The target is isoprenyl transferase from the Parcubacteria group.

Target sequence: MTIPQHVAIIMDGNRRWAQAHGLPLAEGYRRGIEAFKNAIPAAIQRNIPVATFWGFSTENWRRSATELNTLFSLFRRAIRESVNWLNQHQARLVISGRLHDFPDDLRRAAEQVMAATQSNTAMVANLALSYGGREEIQHVVKRIAHETKGDERAVEAINEETIGRYLYTSGLPDVDLLIRTGGEKRLSGFLPWQAAYAELYFTDALWPDFDTQELDRALADFSQRKRNFGT

Starting binder sequence: MLTTKEKAEKANEFYNYYRFKKGMSSIDALWAAYDRAKEEFGNLSEVENVLFRVFDYAEEGDTAALNELFDEYAQ

Co-folded model of the target and the binder:
């Protein structure tokens, strides 16, 4: 079975899950965090070396103050309590996106978890926070323009490898498999550069209902596609 | 029946009980207090933000912010 080196997941459907069950939004987020926590050891057990999860988009800043306060309360607590759990599974936490957009206490807690897990070797768990793919490209362009200012040779040397070094995901391989839960069949700006050649797997399952059987279905589909092209 | 202030005050008591008296982790205490508020207050949709603010201030030990929040709803 062909194993993807980098799986990316759009964790969609928490709000709809709560609405479908007649529950407050907080319950959907509660279940979504549990599904996220279960997905990491499931990916490790399947020998996936890198997994990226879209936890908070740049568009999510438009949510109500009530919803944002709920999310940030849950993020603070999940991040603060994650070191022991991540270390137990040997998962290394990295973060992609505009982490500085968050309250300082949340940002510092996230930085502390990244430092505390940096030596873990079973998997890189990359959490995309305040992430949008178009903003990432804009960020890359600004950095390259600044660093090559007045250096025509540096400008002429820009290539795909150059761009890769300035991405939030620098040092991670491109995405092999992108999974989106929740029924929508679009990327919504998630990892447009990194996932340009990824196999895309869309499921109607809402993120709180995403389990190891859902993961195994996506992996079997990926393996079948690669087997048909690999030999 | 209960005012928003009274709900906030009770939520603080619930969180402190689970977090500090029972010794539950921060996130487990949050959900235990939330679940108890849901049982005692009913529909939480309109006060959810208030409850989560209470839980955060209680975790931080920010008594001044708690008192300010209670006064905000003292109508």
């Amino acid at each position: 079975m062909t194993i993807p080196q980098h799986v990316a997941i759009i964790m969609d459907g928490n709000r709809r899950w709560a609405q479908a069950h007649g529950l407050p939004l907080a319950e959907g987020y509660r279940r979504g965090i549990e599904a996220f926590k279960n997905a990491i050891p499931a990916a490790i057990q399947r020998n996936i070396p890198v997994a990226t999860f879209w936890g908070f988009s740049t568009e999510n800043w438009r949510r109500s103050a009530t919803e944002l306060n709920t999310l940030f309360s849950l993020f603070r607590r999940a991040i603060r309590e994650s070191v022991n759990w991540l270390n137990q599974h040997q998962a290394r936490l990295v973060i992609s996106g505009r982490l500085h957009d968050f309250p300082d206490d949340l940002r510092r807690a996230a930085e502390q978890v990244m430092a505390a897990t940096q030596s873990n070797t079973a998997m890189v768990a990359n959490l995309a926070l305040s992430y949008g793919g178009r903003e990432e490209i804009q960020h890359v362009v600004k950095r390259i323009a600044h660093e090559t200012k007045g250096d025509e040779r540096a400008v002429e040397a820009i290539n795909e490898e150059t761009i890769g070094r300035y991405l939030y995901t620098s040092g991670l391989p491109d995405v092999d498999l992108l999974i989106r839960t929740g029924g929508e069949k679009r990327l919504s700006g998630f990892l447009p550069w990194q996932a340009a050649y990824a196999e895309l797997y869309f499921t109607d399952a809402l993120w709180p209902d995403f389990d190891t059987q859902e993961l195994d279905r996506a992996l079997a589909d990926f393996s079948q596609r690669k087997r048909n092209f690999g030999t | 029946m209960l005012t928003t202030k009274e709900k906030a005050e009770k939520a603080n008591e619930f969180y402190n009980y689970y977090r500090f008296k029972k010794g539950m982790s921060s996130i487990d205490a949050l959900w235990a207090a939330y679940d108890r508020a849901k049982e005692e207050f009913g529909n939480l949709s309109e006060v959810e933000n208030v409850l989560f603010r209470v839980f955060d201030y209680a975790e931080e030990g920010d008594t001044a912010a708690l008192n300010e929040l209670f006064d905000e709803y003292a109508q």

All structures and binding outcomes described here are computed predictions, and none has been measured.

## Candidate 1: N49Q

N49Q, in the binder's third helix, is expected to give a much weaker binder, and the starting design remains the baseline. N49 rests against target T66, whereas the glutamine variant cannot be placed on the target with confidence. The amide is retained and only a methylene is added, which suggests that this spot has little room for a longer side chain.

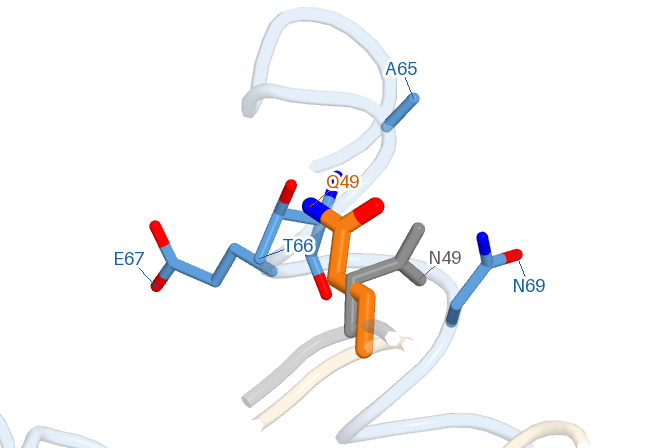
N49Q overlaid on the earlier pose near target T66 and N69, with the old side chain gray, the new one orange and target residues blue. Dashes in these pictures mark polar contacts in a single prediction; some don't hold up in repeat predictions, and the text doesn't count them.

## Candidate 2: I27F

With I27F, in the binder's second helix, predicted binding is much stronger. Isoleucine lies against target R77, A78 and E81. Phenylalanine keeps R77 and A78 and trades the packing on E81 for packing on target I33. The ring probably helps by reaching hydrophobic surface that the shorter residue leaves uncovered. This candidate becomes the baseline.

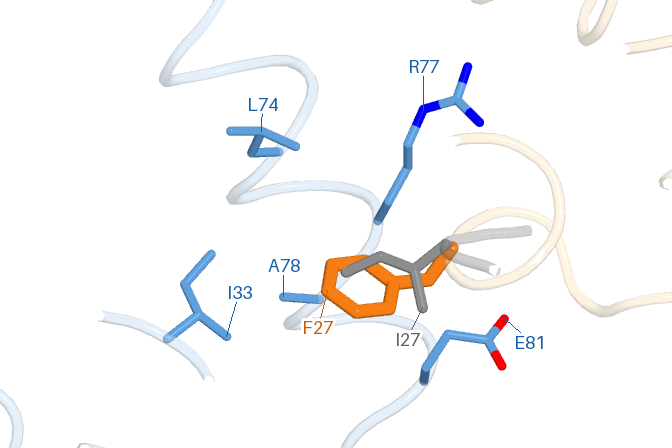
I27F among target I33, L74, R77, A78 and E81.

## Candidate 3: F27R, D35M, E48D

Together, F27R, D35M and E48D score far below the baseline and are discarded. No reliable binding mode emerges. Arginine puts a charge where the binder's ring met target I33, and methionine gives up the salt bridge to target R30. Aspartate shortens binder E48, which hydrogen-bonds to the backbone of target L25 and A26. Any of these could contribute.

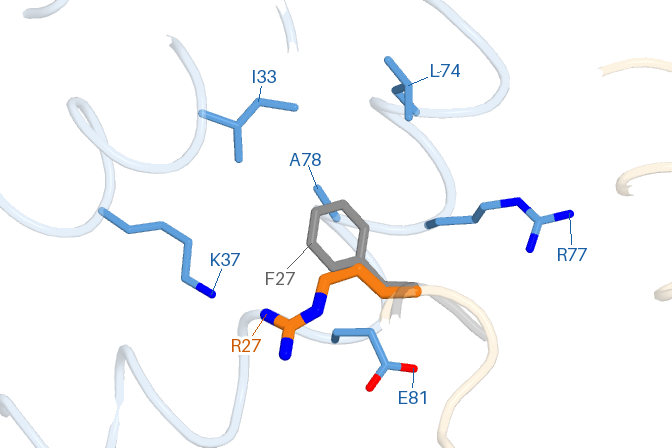
F27R overlaid on the earlier pose near target I33, R77, A78 and E81.

## Candidate 4: F27S, W31D, S45E

The combination F27S, W31D and S45E is predicted to be very harmful, so the baseline stands. Binder F27 covers target I33, R77 and A78, while binder W31 covers target A26, R30 and L74. Replacing both rings with small polar groups removes much nonpolar surface, a likely reason why the model finds no convincing complex. The effect of changing loop residue S45, which touches target P24, cannot be separated out.

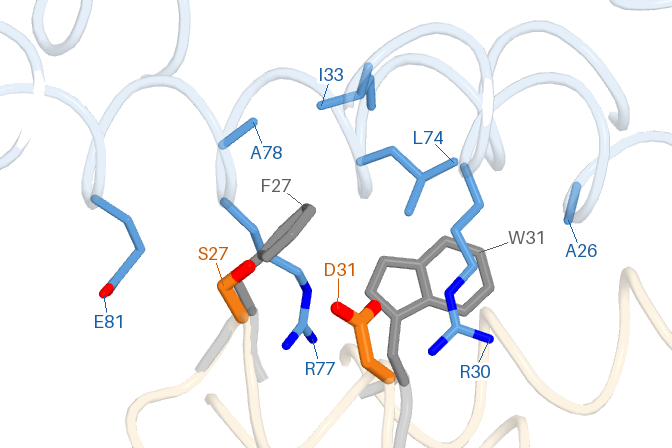
F27S and W31D overlaid on the earlier pose near target A26, R30, I33, L74 and R77.

## Candidate 5: Y15M, F27W, E48D

Y15M, F27W and E48D are predicted to be harmless as a set, but with no clear gain the baseline is kept. Binder W27 packs against target I33, L74 and A78, and its backbone hydrogen-bonds to target E81. M15, in the first helix, loses tyrosine's hydrogen bond to target R77, and D48 only grazes target P24 and A26.

Other contacts shift too. Binder L30 leaves target L74, binder S26 exchanges its backbone hydrogen bond to R77 for packing, and binder E59 gains a salt bridge to that arginine. Gains and losses may roughly cancel.

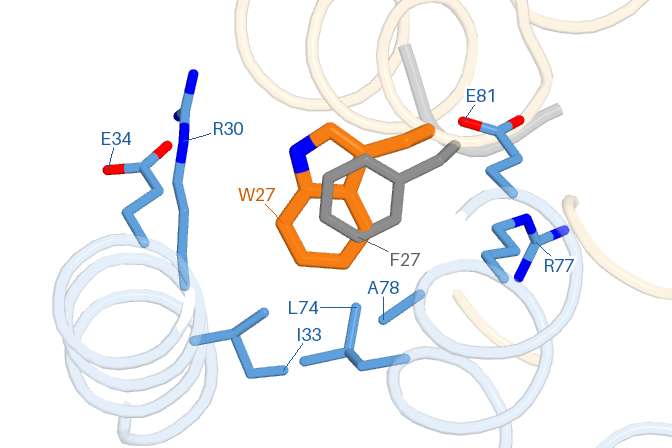
F27W beside target I33, L74, A78 and E81.

## Candidate 6: F27W, L30I, L44H

F27W, this time with L30I and L44H, is computed to be strongly unfavorable and is not adopted. Binder W27 makes the same contacts as in candidate 5, which directs suspicion toward the other substitutions. Binder I30 retains target R77 but loses L74, and loop residue H44 loses leucine's faint touch on target P24. The β-branched isoleucine may fit this helix poorly. However, candidate 5 also loses that L74 contact, so contacts alone do not explain the drop.

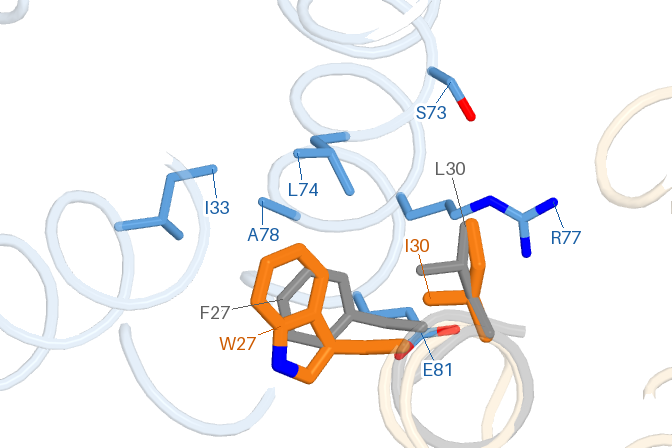
F27W and L30I near target I33, L74, R77 and A78.

## Candidate 7: Y73E

Predicted binding is essentially unchanged by Y73E, and the baseline keeps its tyrosine. The position lies in the binder's fourth helix, where neither residue makes a lasting contact with the target. That distance from the interface probably explains why such a large chemical change passes unnoticed.

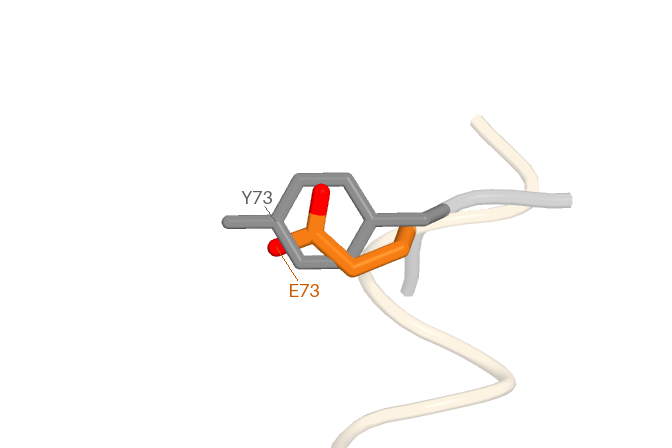
Y73E, with no target residue near enough to be shown.

## Candidate 8: D56E

D56E scores far below the baseline, which is retained. In the binder's third helix, D56 hydrogen-bonds to target S73 and forms a salt bridge with target R77. Glutamate carries the same charge, yet leaves the binder's placement uncertain. The likely lesson is geometric: the shorter side chain holds its carboxylate at the right distance for both partners.

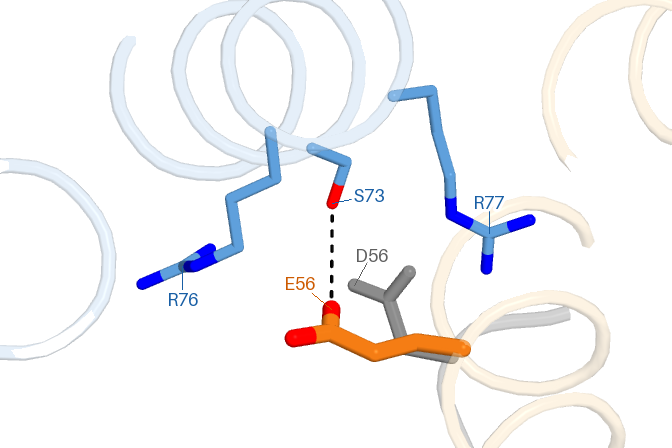
D56E beside target S73, R76 and R77.

## Candidate 9: S26G, F27M, L30E

The candidate carrying S26G, F27M and L30E is expected to be a far weaker binder and is set aside. It yields no dependable complex. All three second-helix residues contact target R77 in the baseline. Glycine removes the serine hydroxyl, methionine replaces a rigid ring with a flexible chain, and glutamate brings a charge where leucine covered target L74. An acid might seem suited to the nearby arginine, but the lost nonpolar packing may matter more.

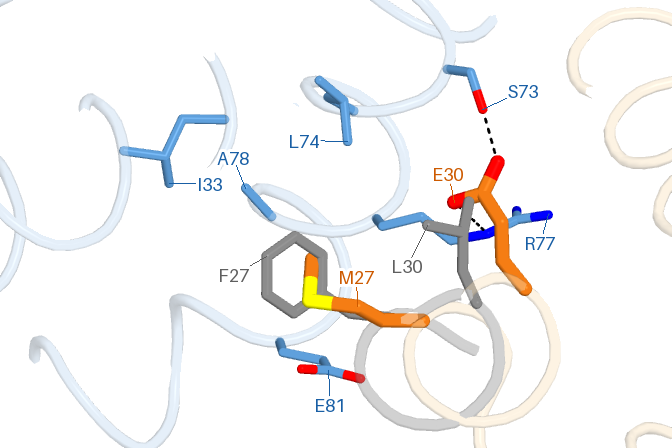
F27M and L30E near target I33, L74, R77 and A78.

## Candidate 10: F14W, N49G, A65G

F14W, N49G and A65G are together predicted to be helpful. Binder positions 14 and 65, in the first and fourth helices, have no persistent target contact before or after. At position 49, asparagine's packing on target T66 gives way to glycine's light contact with T66 and T70. Relief of crowding would agree with the N49Q result, although the other substitutions could act through the binder's fold. All three enter the new baseline.

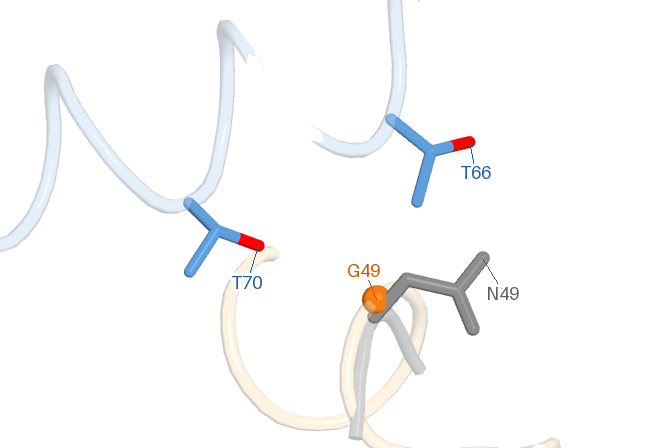
N49G facing target T66 and T70.

## Candidate 11: R36K

R36K scores level with the baseline and is not carried forward. Although it sits in the binder's second helix, neither arginine nor lysine engages the target steadily here. The substitution preserves the positive charge and has no interface contact to disturb.

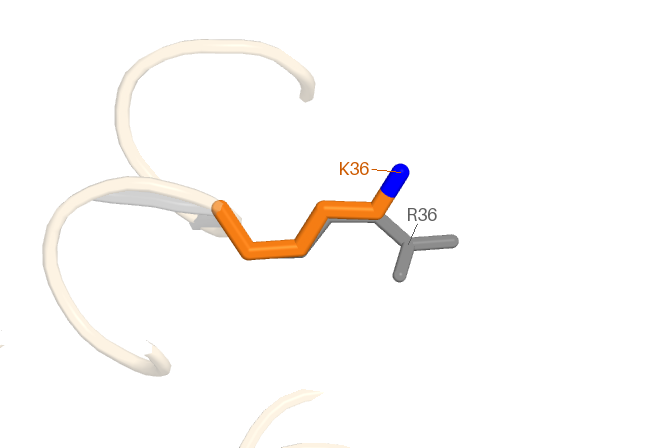
R36K, with no target residue close enough to appear.

## Candidate 12: W31D, E48Y, F52E

Predicted binding is far weaker with W31D, E48Y and F52E, leaving the baseline in place. The model cannot settle on a bound arrangement. Binder W31 and F52 both pack against target A26 and L74, and F52 also covers target T70. Acids are probably poor partners for this largely nonpolar surface. Tyrosine also removes the binder E48 carboxylate from beside the target backbone, so no single cause is established.

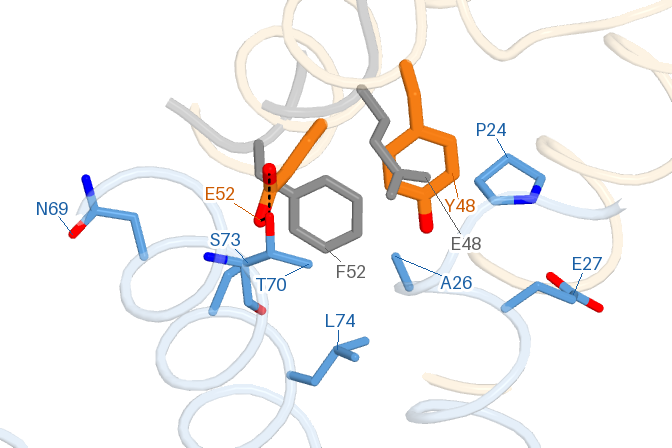
E48Y and F52E overlaid on the earlier pose near target P24, A26, T70 and L74.

## Candidate 13: N16T, K21E, K38S

With N16T, K21E and K38S, the design is expected to be a stronger binder, and it becomes the baseline. Binder positions 16 and 21, in the first helix, make no stable target contact in either form. K38S removes a salt bridge to target E27, while binder loop residue N43 newly packs on target P24. These contacts do not clearly explain the gain, but the salt bridge appears dispensable in this setting.

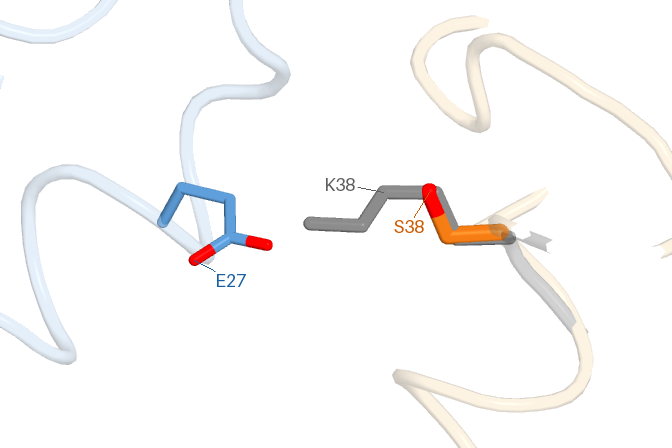
K38S near target E27.

## Candidate 14: F27Q, W31F, L44Y

F27Q, W31F and L44Y are computed to be highly unfavorable together, and none is kept. The complex is no longer predicted with confidence. Glutamine offers a polar amide to the patch around target I33, and phenylalanine has less surface than tryptophan to span target A26, R30 and L74. Tyrosine adds bulk in the loop near target P24. Reduced aromatic packing is a plausible cause, though it is not isolated.

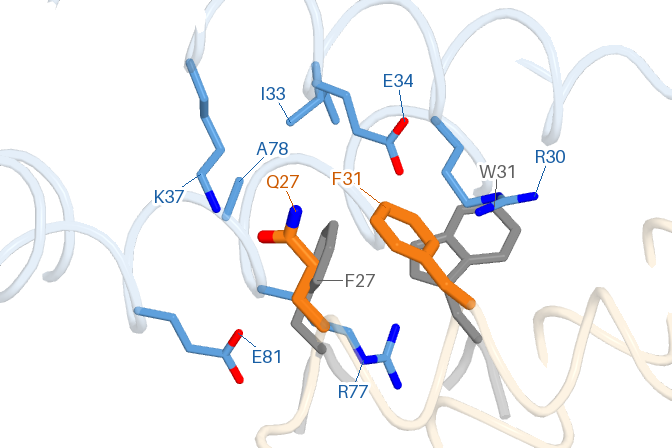
F27Q and W31F overlaid on the earlier pose near target R30, I33, R77 and A78.

## Candidate 15: S26L, G49D, F55A

The set S26L, G49D and F55A scores far below the baseline and is dropped, with no trustworthy bound structure. Leucine cannot reproduce the side-chain hydrogen bond from binder S26 to target R77. Aspartate restores bulk and adds charge close to target T66, N69 and T70. Binder F55 hydrogen-bonds to R77 through its backbone, which alanine retains, so any cost of losing the ring may come through the binder's own packing.

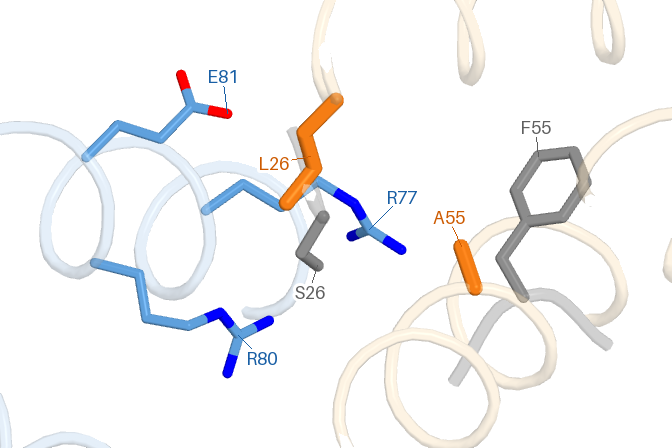
S26L and F55A overlaid on the earlier pose near target R77, R80 and E81.

## Candidate 16: W31D, E48D, A64E

W31D, E48D and A64E are predicted to be severely harmful, and the baseline is unchanged. Where this variant would sit is unclear. Binder A64 has no steady target contact, and E48D is tolerated in candidate 5 despite loosening the hold on target L25 and A26. That leaves W31D, which removes the ring from target A26, R30 and L74, as the leading suspect, although it is never tested alone.

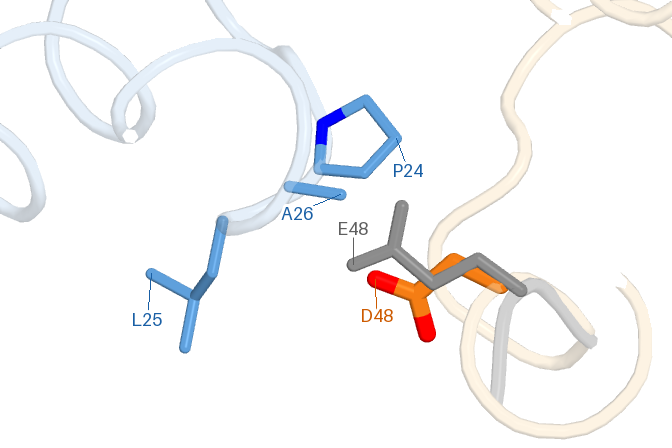
E48D overlaid on the earlier pose beside target P24, L25 and A26.

## Candidate 17: S25T

S25T is predicted to be harmless but no better, so serine stays. Both residues offer a hydroxyl from the binder loop and hydrogen-bond to target E81. Neighboring binder S26 shifts a hydrogen bond from target R77 to E81, apparently an even exchange.

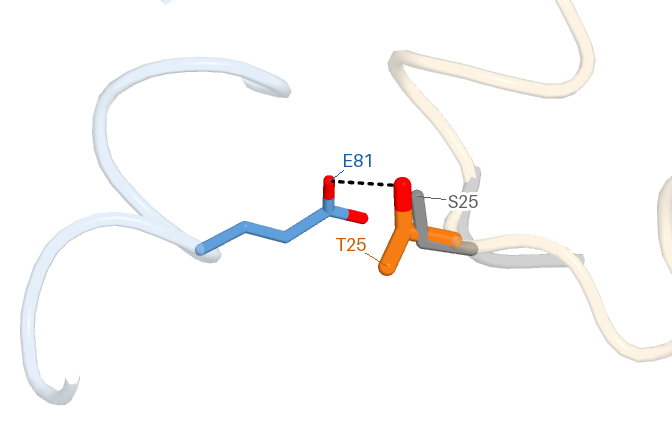
S25T beside target E81.

## The design and its target

The best design is candidate 13, which carries F14W, N16T, K21E, I27F, K38S, N49G and A65G. It is expected to be a much stronger binder than the starting design, and its interface is predicted with confidence.

Final binder sequence: MLTTKEKAEKANEWYTYYRFEKGMSSFDALWAAYDRASEEFGNLSEVEGVLFRVFDYAEEGDTAGLNELFDEYAQ

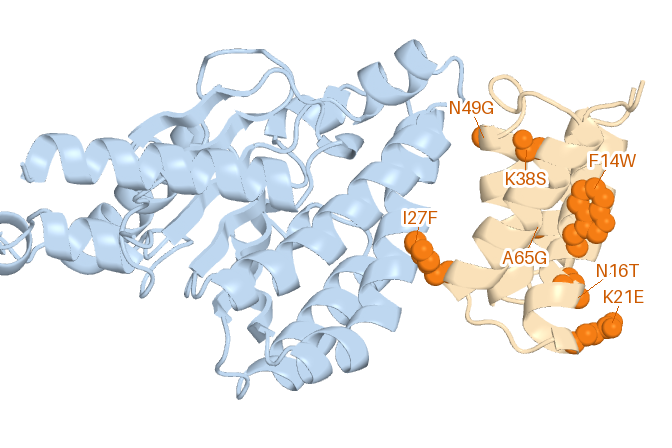
The final complex, with the target pale blue, the binder pale orange and side chains that differ from the start shown as orange spheres.

The predictions favor a nonpolar center supplied by the binder's second and third helices. Binder position 27 gives the clearest evidence, preferring an aromatic ring against target I33 and A78. Phenylalanine is favored over isoleucine, and tryptophan is tolerated in one combination. Binder L30, W31 and F52 surround target L74, with the two rings also covering target A26. Every candidate that puts a polar or charged residue at one of these four positions scores far lower, though always with other substitutions present.

Around this center, the modelled interface relies on well-placed polar groups. Target R77 receives hydrogen bonds from binder Y15, S26 and the F55 backbone, and a salt bridge from binder D56, where aspartate is strongly preferred to glutamate. Binder S25 offers a hydroxyl to target E81, and binder D35 and E60 pair with target R30 and R80. Binder E48 and N43 hydrogen-bond to the target backbone, at L25 and A26 and at G22 respectively.

The predictions thus favor keeping the aromatic rings, a short acid at binder position 56 and a small residue at position 49. They disfavor charges in the nonpolar center and longer side chains at 49 or 56, even when the functional group stays the same.